# Guess the Mutant: A Minibinder Against a Bacterial mRNA Interferase

The target is an mRNA interferase from Bacillota, possibly one domain of the full protein.

Target: MTDKEVNIMSEIRRGDIWMVDFGVPEDENDHKLHGIRPVVIVSNDSANRHSTVFHAVPLTSKIHKKTYLPTHIFISSFKAVGLRTNSIAQCEQLCDVKDTDLIEKIGKVSKNQLRQITKGMQIQLGMSTKHNNPIA

Starting binder, the first template: MTEKEKEFFKDLKAIISKAPMVFSNAVDDIKEFYEENPDRKKLAEAARQILKFHSEVILKLLENLIKRFEEN

Predicted structure:
Amino acid sequence: MTDKEVNIMSEIRRGDIWMVDFGVPEDENDHKLHGIRPVVIVSNDSANRHSTVFHAVPLTSKIHKKTYLPTHIFISSFKAVGLRTNSIAQCEQLCDVKDTDLIEKIGKVSKNQLRQITKGMQIQLGMSTKHNNPIA
Amino acid sequence: MTEKEKEFFKDLKAIISKAPMVFSNAVDDIKEFYEENPDRKKLAEAARQILKFHSEVILKLLENLIKRFEEN
Repeated sequence: MTDKEVNIMSEIRRGDIWMVDFGVPEDENDHKLHGIRPVVIVSNDSANRHSTVFHAVPLTSKIHKKTYLPTHIFISSFKAVGLRTNSIAQCEQLCDVKDTDLIEKIGKVSKNQLRQITKGMQIQLGMSTKHNNPIA
Repeated sequence: MTEKEKEFFKDLKAIISKAPMVFSNAVDDIKEFYEENPDRKKLAEAARQILKFHSEVILKLLENLIKRFEEN
């Protein structure tokens, strides 16, 4: 690893908000993420120290265009350091990002926001946070 | 009821059923802010901003549903 690669890997932590370059669409039917987007790093810090690939949840400020999903976590910019606009974390779009696509760390979510994102990922992945709890 | 009406009520219930979690999350965010910034004026501002955002998203989803039903 180069000195830059070692340095950037030691700075990438769970809960950090990074601007990521997802690239440009390859054609009009490309449904993959594209463009420069903010993401929240969600891979654990042990993995983050030993990998050039990280896992992340993208943020969007296009709140009024989205149908509500249980995997959408509302991130108030009032509580998220470095985030300029209120955003939604789209846990259903959990993805990998390479260290070479990371542009700039712009901030971090709060501990409670990270916990909420974790729960949204658990919902997306079909994980039960609680069993035997019917509210009947 | 027609299928259009059945879908409307199903979608309305879906949005409403998520409100408790949305606002519970908002309260947790406000509490976390206060624990880090124990200042009554700052708490009031945080509560206004956080609750406003969460409320606006829920209301927008409801309004979009109603407009879609009305236009169809």

Every structure and every binding outcome below is a computed prediction; nothing here has been measured.

## 1. E32I and A46E

Q: Good or bad for predicted binding: E32I together with A46E?

A: Bad. The mutant is predicted to bind worse, and the template stays. In the template, binder E32 on helix 1 forms a salt bridge with target K79, hydrogen-bonds to S110, and reaches the backbone of K111 and N112. A46, on helix 2, rests against F78. The model gives no reliable placement for the mutant, so its new contacts are unknown. A likely factor is that isoleucine, uncharged and nonpolar, cannot replace the polar contacts of E32, but A46E may also contribute.

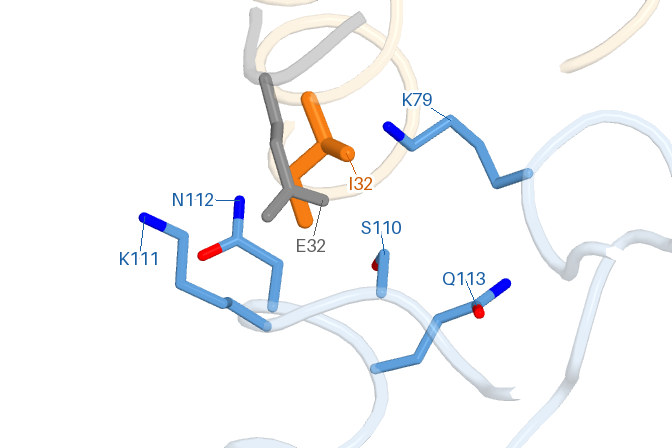
Close-up of E32I, laid onto the earlier design's pose, with target residues K79, S110, K111, N112 and Q113; the old side chain is gray, the new one orange and the target blue. Only one of the repeated predictions is pictured each time, with dashes for its possible hydrogen bonds; a bond that most other predictions lack is treated as absent in the text.

## 2. F33L, E45L and F53I

Q: Is the F33L, E45L and F53I mutant predicted to bind the target worse?

A: Yes, worse, so the template is unchanged. Binder F33 on helix 1 lies against target F78 and K79. On helix 2, E45 also touches F78, while F53 contacts I63, F74, I75, S76 and N86. The mutant's pose is too uncertain to show what replaces these contacts. Leucine at 33 lacks the aromatic ring that faces F78, which may cost something, but the three mutations cannot be separated.

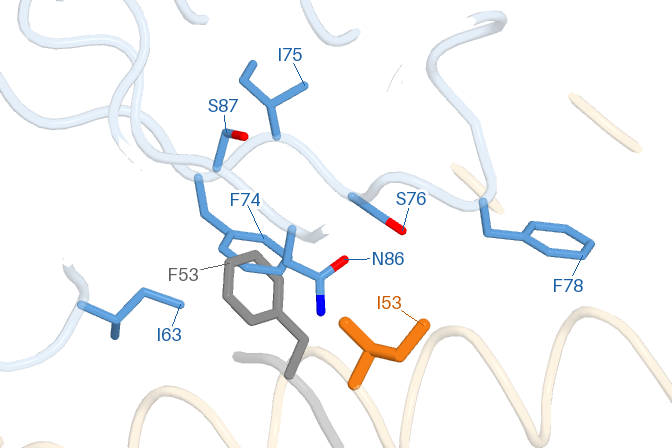
Close-up of F53I, with target residues I63, F74, I75, S76, F78, N86 and S87.

## 3. E32L and Q49D

Q: If E32L and Q49D were made, would you call the predicted result a stronger or weaker binder?

A: Weaker, and the template is kept. E32 is again the residue that pairs with target K79 and hydrogen-bonds to S110 and to the backbone of K111 and N112. Q49, on helix 2 of the binder, sits against F78. No dependable pose emerges for the mutant. Leucine has no charge to offer K79, a plausible part of the loss. Q49D puts a shorter, charged side chain near an aromatic ring, and its share is unknown.

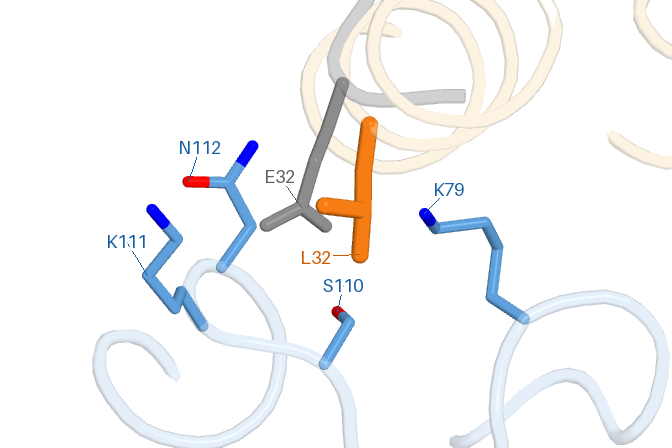
Close-up of E32L, laid onto the earlier design's pose, with target residues K79, S110, K111 and N112.

## 4. F33Q and I50Y

Q: Does combining F33Q with I50Y compromise predicted recognition of the target?

A: Yes, recognition is compromised, and the template remains. Binder F33 contacts target F78 and K79 from helix 1. I50, on helix 2, lies near S76, F78 and K79 but makes only marginal contact. The mutant's placement is unreliable, so whether Y50 finds partners is unclear. Glutamine at 33 replaces an aromatic ring with a polar chain, which probably suits F78 less well. The larger Y50 could matter too.

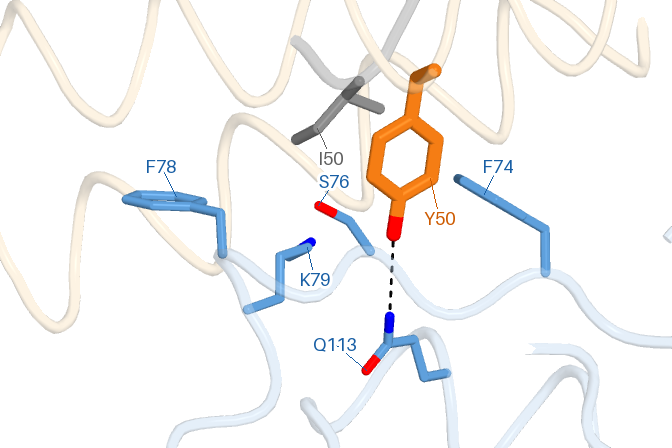
Close-up of I50Y, with target residues F74, S76, F78, K79 and Q113.

## 5. D29L

Q: Is the D29L mutant predicted to be worse at binding the target than the template?

A: Yes, it is worse, and the template carries on. D29 sits on helix 1 of the binder, where it hydrogen-bonds to target Q116. Here the mutation stands alone, so the predicted loss belongs to it. The mutant has no trustworthy pose, but leucine's side chain cannot hydrogen-bond, which probably leaves Q116 without that partner.

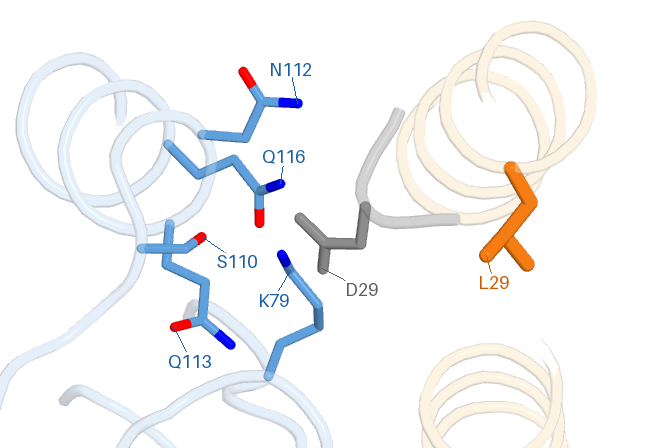
Close-up of D29L, laid onto the earlier design's pose, with target residues K79, S110, N112, Q113 and Q116.

## 6. K18W

Q: Good or bad for predicted binding: K18W?

A: Good. The mutant is predicted to bind better and becomes the template. K18, on helix 1 of the binder, touches target Y68 and P70. W18 instead contacts T67, Y68, L69 and F74, and its side chain hydrogen-bonds to the backbone of L69. Nearby, D11 gains a hydrogen bond to Y68 and A14 now touches that ring, while F53 loses I75. The broad aromatic side chain probably covers this largely nonpolar patch better than lysine does.

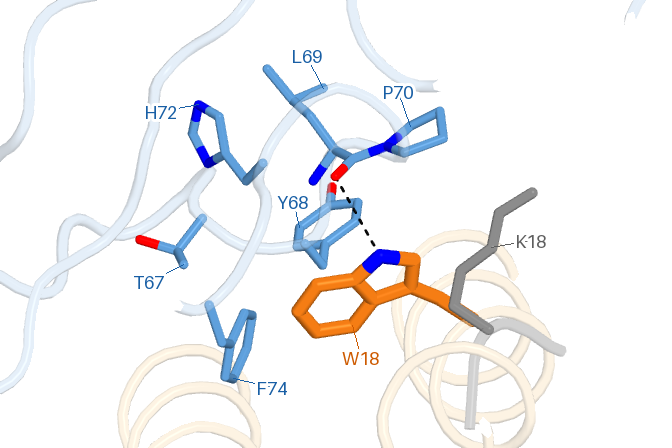
Close-up of K18W, with target residues T67, Y68, L69, P70, H72 and F74.

## 7. D29E and E32Q

Q: Is the D29E and E32Q mutant predicted to bind the target worse?

A: Yes, far worse, so the W18 design remains the template. In it, binder D29 touches target K79 and hydrogen-bonds to N112 and Q116. E32 keeps its salt bridge with K79 and its hydrogen bonds to S110 and the backbone of K111 and N112. The mutant's pose is not dependable. Q32 is neutral and cannot form the salt bridge, a likely contributor. E29 keeps the charge on a longer chain, and its effect cannot be isolated here.

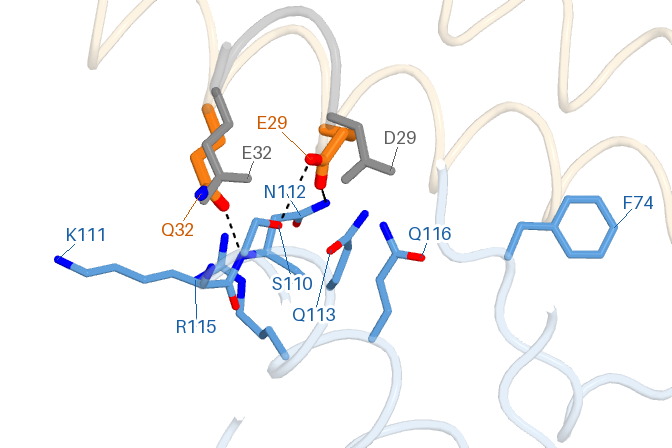
Close-up of E32Q and D29E, with target residues F74, S110, K111, N112, Q113, R115 and Q116.

## 8. F53D and V57I

Q: If F53D and V57I were made, would you call the predicted result a stronger or weaker binder?

A: Stronger, and the mutant becomes the template. Both positions are on helix 2 of the binder. D53 still touches target F74, S76 and N86, as F53 did, and adds a hydrogen bond to S76. I57 keeps V57's contacts with I63 and F74. W18 shifts as well: it gains contact with H72 and a hydrogen bond to that residue's backbone, but loses T67, L69 and F74 as packing partners. Aspartate's polarity may suit S76, though the pair is tested only together.

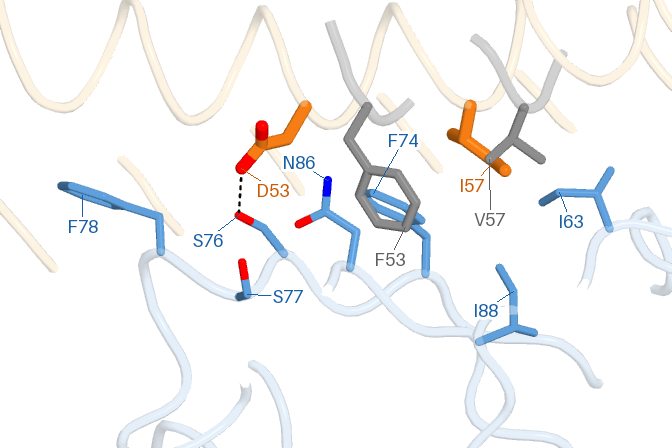
Close-up of F53D and V57I, with target residues I63, F74, S76, S77, F78, N86 and I88.

## 9. F9L

Q: Does F9L compromise predicted recognition of the target?

A: No, recognition is essentially unaffected. The mutation is not carried forward, so the template keeps F9. This residue sits near the start of helix 1 of the binder and has no lasting contact with the target, either as phenylalanine or as leucine. With no partner to lose or gain, a modest change in size probably has little to act on.

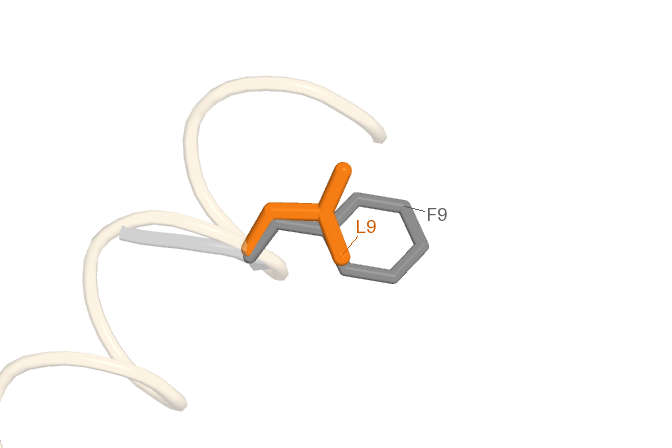
Close-up of F9L, where no target residue is close enough to be drawn.

## 10. W18K, E36A and N64Y

Q: Is the W18K, E36A and N64Y mutant predicted to be worse at binding the target than the template?

A: Yes, it is far worse, and the template holds. K18 keeps only Y68 on the target, losing W18's contact with H72 and its hydrogen bonds to the backbone of L69 and H72. A36, also on helix 1, loses E36's salt bridge with K79. On helix 2, Y64 gains contact with I63, H64 and K65, evidently not enough to compensate. Losing the aromatic surface at 18 and the charge at 36 probably both hurt, in unknown proportion.

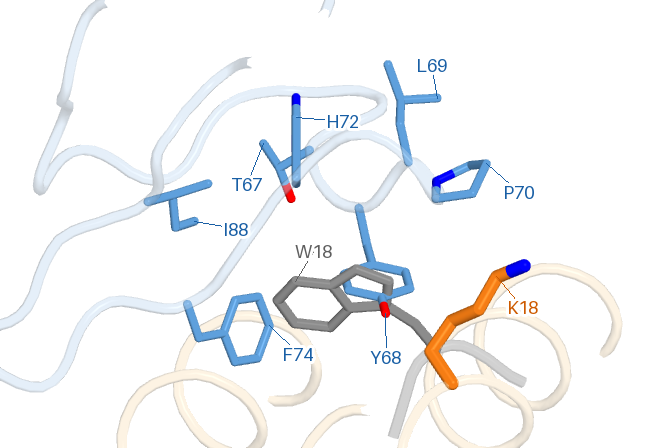
Close-up of W18K, with target residues T67, Y68, L69, P70, H72, F74 and I88.

## 11. D29E and A46P

Q: Good or bad for predicted binding: D29E with A46P?

A: Bad. The mutant is predicted to bind worse, and the template stays. On helix 1 of the binder, E29 still touches target K79 and adds N112 and Q113, but gives up D29's hydrogen bond to Q116. P46, on helix 2, still touches F78. Elsewhere, F33 loses F78 and E36 loses its salt bridge with K79. The longer glutamate may not place its charge as favorably as aspartate, but A46P could equally be responsible.

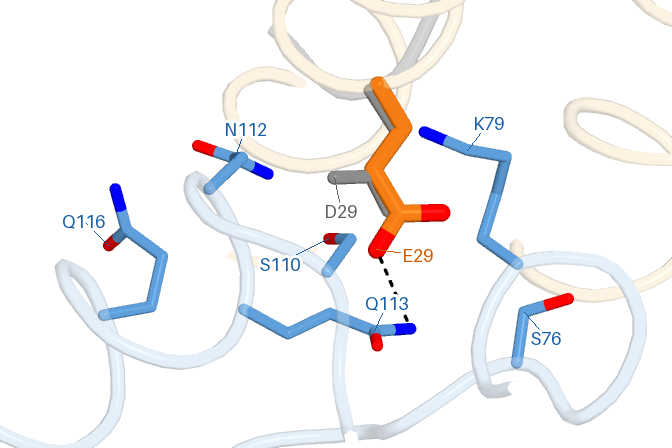
Close-up of D29E, with target residues S76, K79, S110, N112, Q113 and Q116.

## 12. W18Y and A46V

Q: Is the W18Y and A46V mutant predicted to bind the target worse?

A: Yes, worse, so W18 and A46 remain in the template. Y18 touches target Y68, L69 and H72 and hydrogen-bonds to the backbone of H72, but loses the bond to the backbone of L69. V46 keeps contact with F78. Farther off, F33 loses F78 and E36 loses K79, while D11 gains a salt bridge with K66. Tyrosine is aromatic but smaller than tryptophan, which may matter. The local contacts explain the result only in part.

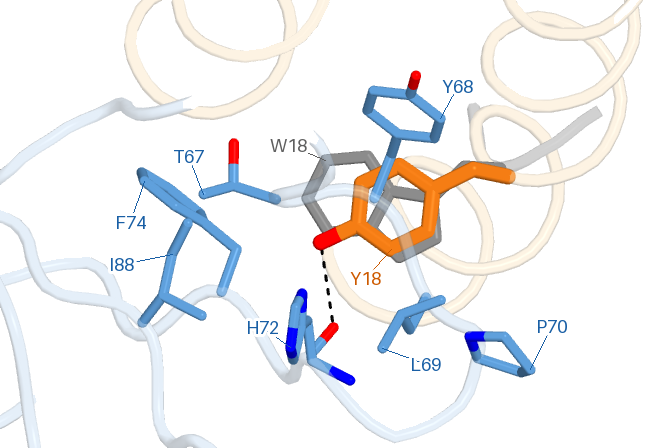
Close-up of W18Y, with target residues T67, Y68, L69, P70, H72, F74 and I88.

## 13. E32Q

Q: If E32Q were made alone, would you call the predicted result a stronger or weaker binder?

A: Weaker, and the template is unchanged. Q32 still touches target N112 and hydrogen-bonds to its backbone. It loses the salt bridge with K79, the hydrogen bond to S110 and the one to the backbone of K111. Glutamine is close to glutamate in size but carries no charge, so the missing charge is the likely cause. With no second mutation present, the predicted loss can be assigned to this position.

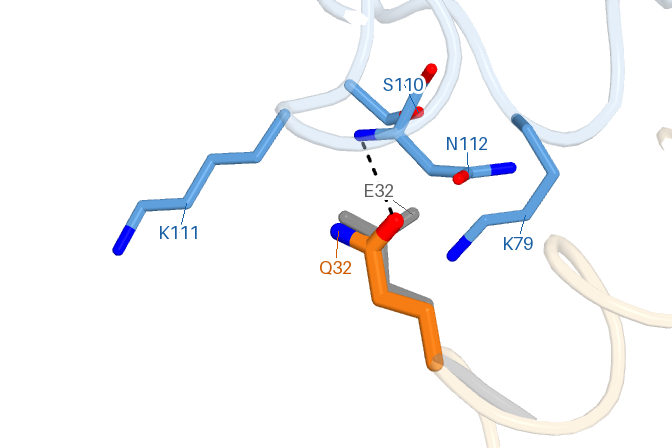
Close-up of E32Q, with target residues K79, S110, K111 and N112.

## 14. N25Q and R68I

Q: Does N25Q with R68I compromise predicted recognition of the target?

A: Yes, recognition is compromised, and the template remains. On helix 1 of the binder, Q25 still touches target Q116, but the hydrogen bond from residue 25's backbone to Q116 is gone. Near the end of helix 2, I68 loses R68's contact with K65. D29 also loses its hydrogen bond to Q116, and W18 loses the one to the backbone of H72. Glutamine has asparagine's polarity but more length, so size may be the problem at 25; R68I remains a possible cause too.

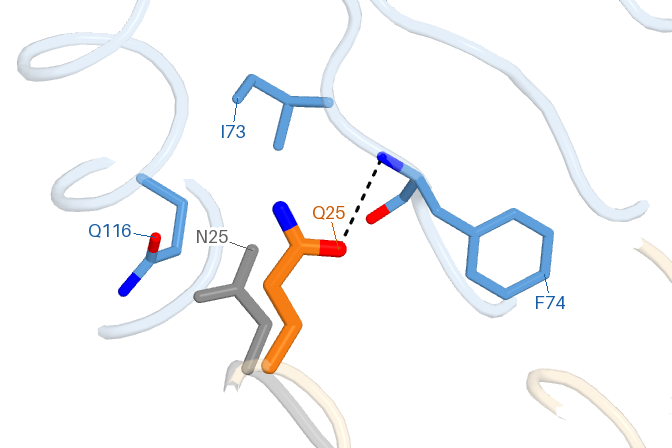
Close-up of N25Q, with target residues I73, F74 and Q116.

## 15. I15W, L61F and R68M

Q: Is the I15W, L61F and R68M mutant predicted to be worse at binding the target than the template?

A: Yes, it is far worse, and the template is kept. W15, on helix 1 of the binder, still touches target Y68. On helix 2, F61 keeps I63, T67 and Y68 and adds I88, while M68 trades K65 for K66. Yet W18 loses its contact with H72 and its hydrogen bond to the backbone of L69. Added bulk around Y68 may disturb W18, though the contacts do not fully explain so large a drop.

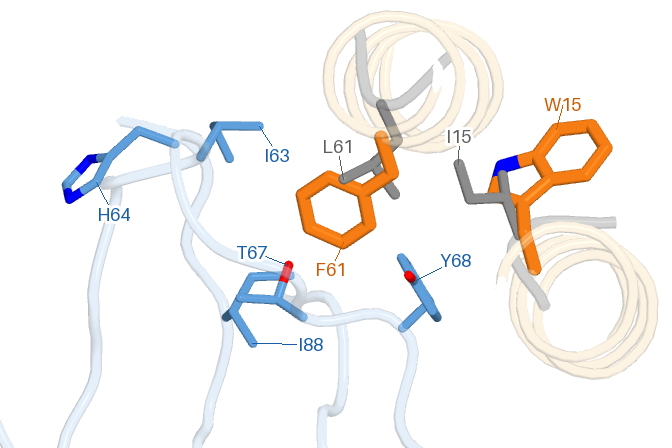
Close-up of L61F and I15W, with target residues I63, H64, T67, Y68 and I88.

## 16. F9L, P20K and M21R

Q: Good or bad for predicted binding: F9L, P20K and M21R together?

A: Good. The mutant is predicted to bind better and replaces the template. All three positions are on helix 1 of the binder, but L9 and K20 have no lasting target contact. M21 touches target I73; R21 instead touches P70 and hydrogen-bonds to the backbone of P70 and H72. W18 regains F74, while D29 loses its hydrogen bond to Q116. Arginine's polar end probably suits the exposed backbone better than methionine. F9L alone changes little in the earlier template, but P20K and M21R are not separated.

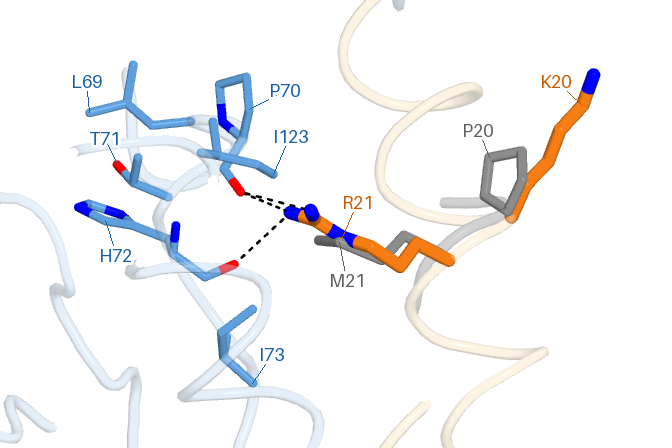
Close-up of M21R and P20K, with target residues L69, P70, T71, H72, I73 and I123.

## The best design

The last mutant is the overall best, and it is predicted to bind far better than the starting design. It carries K18W, F53D, V57I, F9L, P20K and M21R.

Final binder: MTEKEKEFLKDLKAIISWAKRVFSNAVDDIKEFYEENPDRKKLAEAARQILKDHSEIILKLLENLIKRFEEN

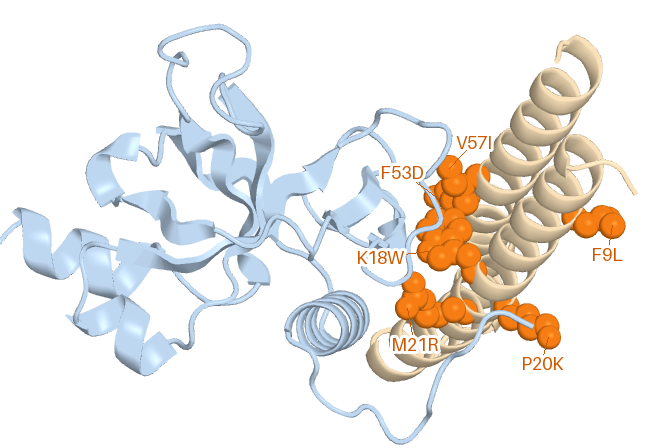
The whole final complex, with the target pale blue, the binder pale orange and the side chains that differ from the start shown as orange spheres.

## What this target wants from a binder

The predictions favor a large aromatic side chain at binder position 18, against target Y68, H72, F74 and I88. Tryptophan beats lysine there in a direct comparison; tyrosine also ranks lower, but alongside A46V. Next to it, arginine at 21 is a promising partner for the backbone of P70 and H72, with the caveat that it arrives with two other mutations.

Position 32 calls for glutamate. It meets K79, S110 and the backbone of K111 and N112, and removing its charge alone is predicted to weaken binding. Position 29 favors aspartate: leucine alone is worse, and glutamate is worse in both combinations that include it. E36 also pairs with K79 and looks worth keeping, though its loss is tested only in company.

On helix 2, aspartate at 53 is favored beside S76 and N86, with isoleucine at 57 against I63 and F74, but these two are credited only as a pair. F33 and A46 both face F78, and every combination that changes either one ranks lower.

What to avoid, then, is a nonpolar or neutral replacement at 32, a nonpolar one at 29, and, more tentatively, extra bulk around Y68 that might unsettle W18. New contacts alone are a poor guide: several mutants gain some and are still predicted to bind worse.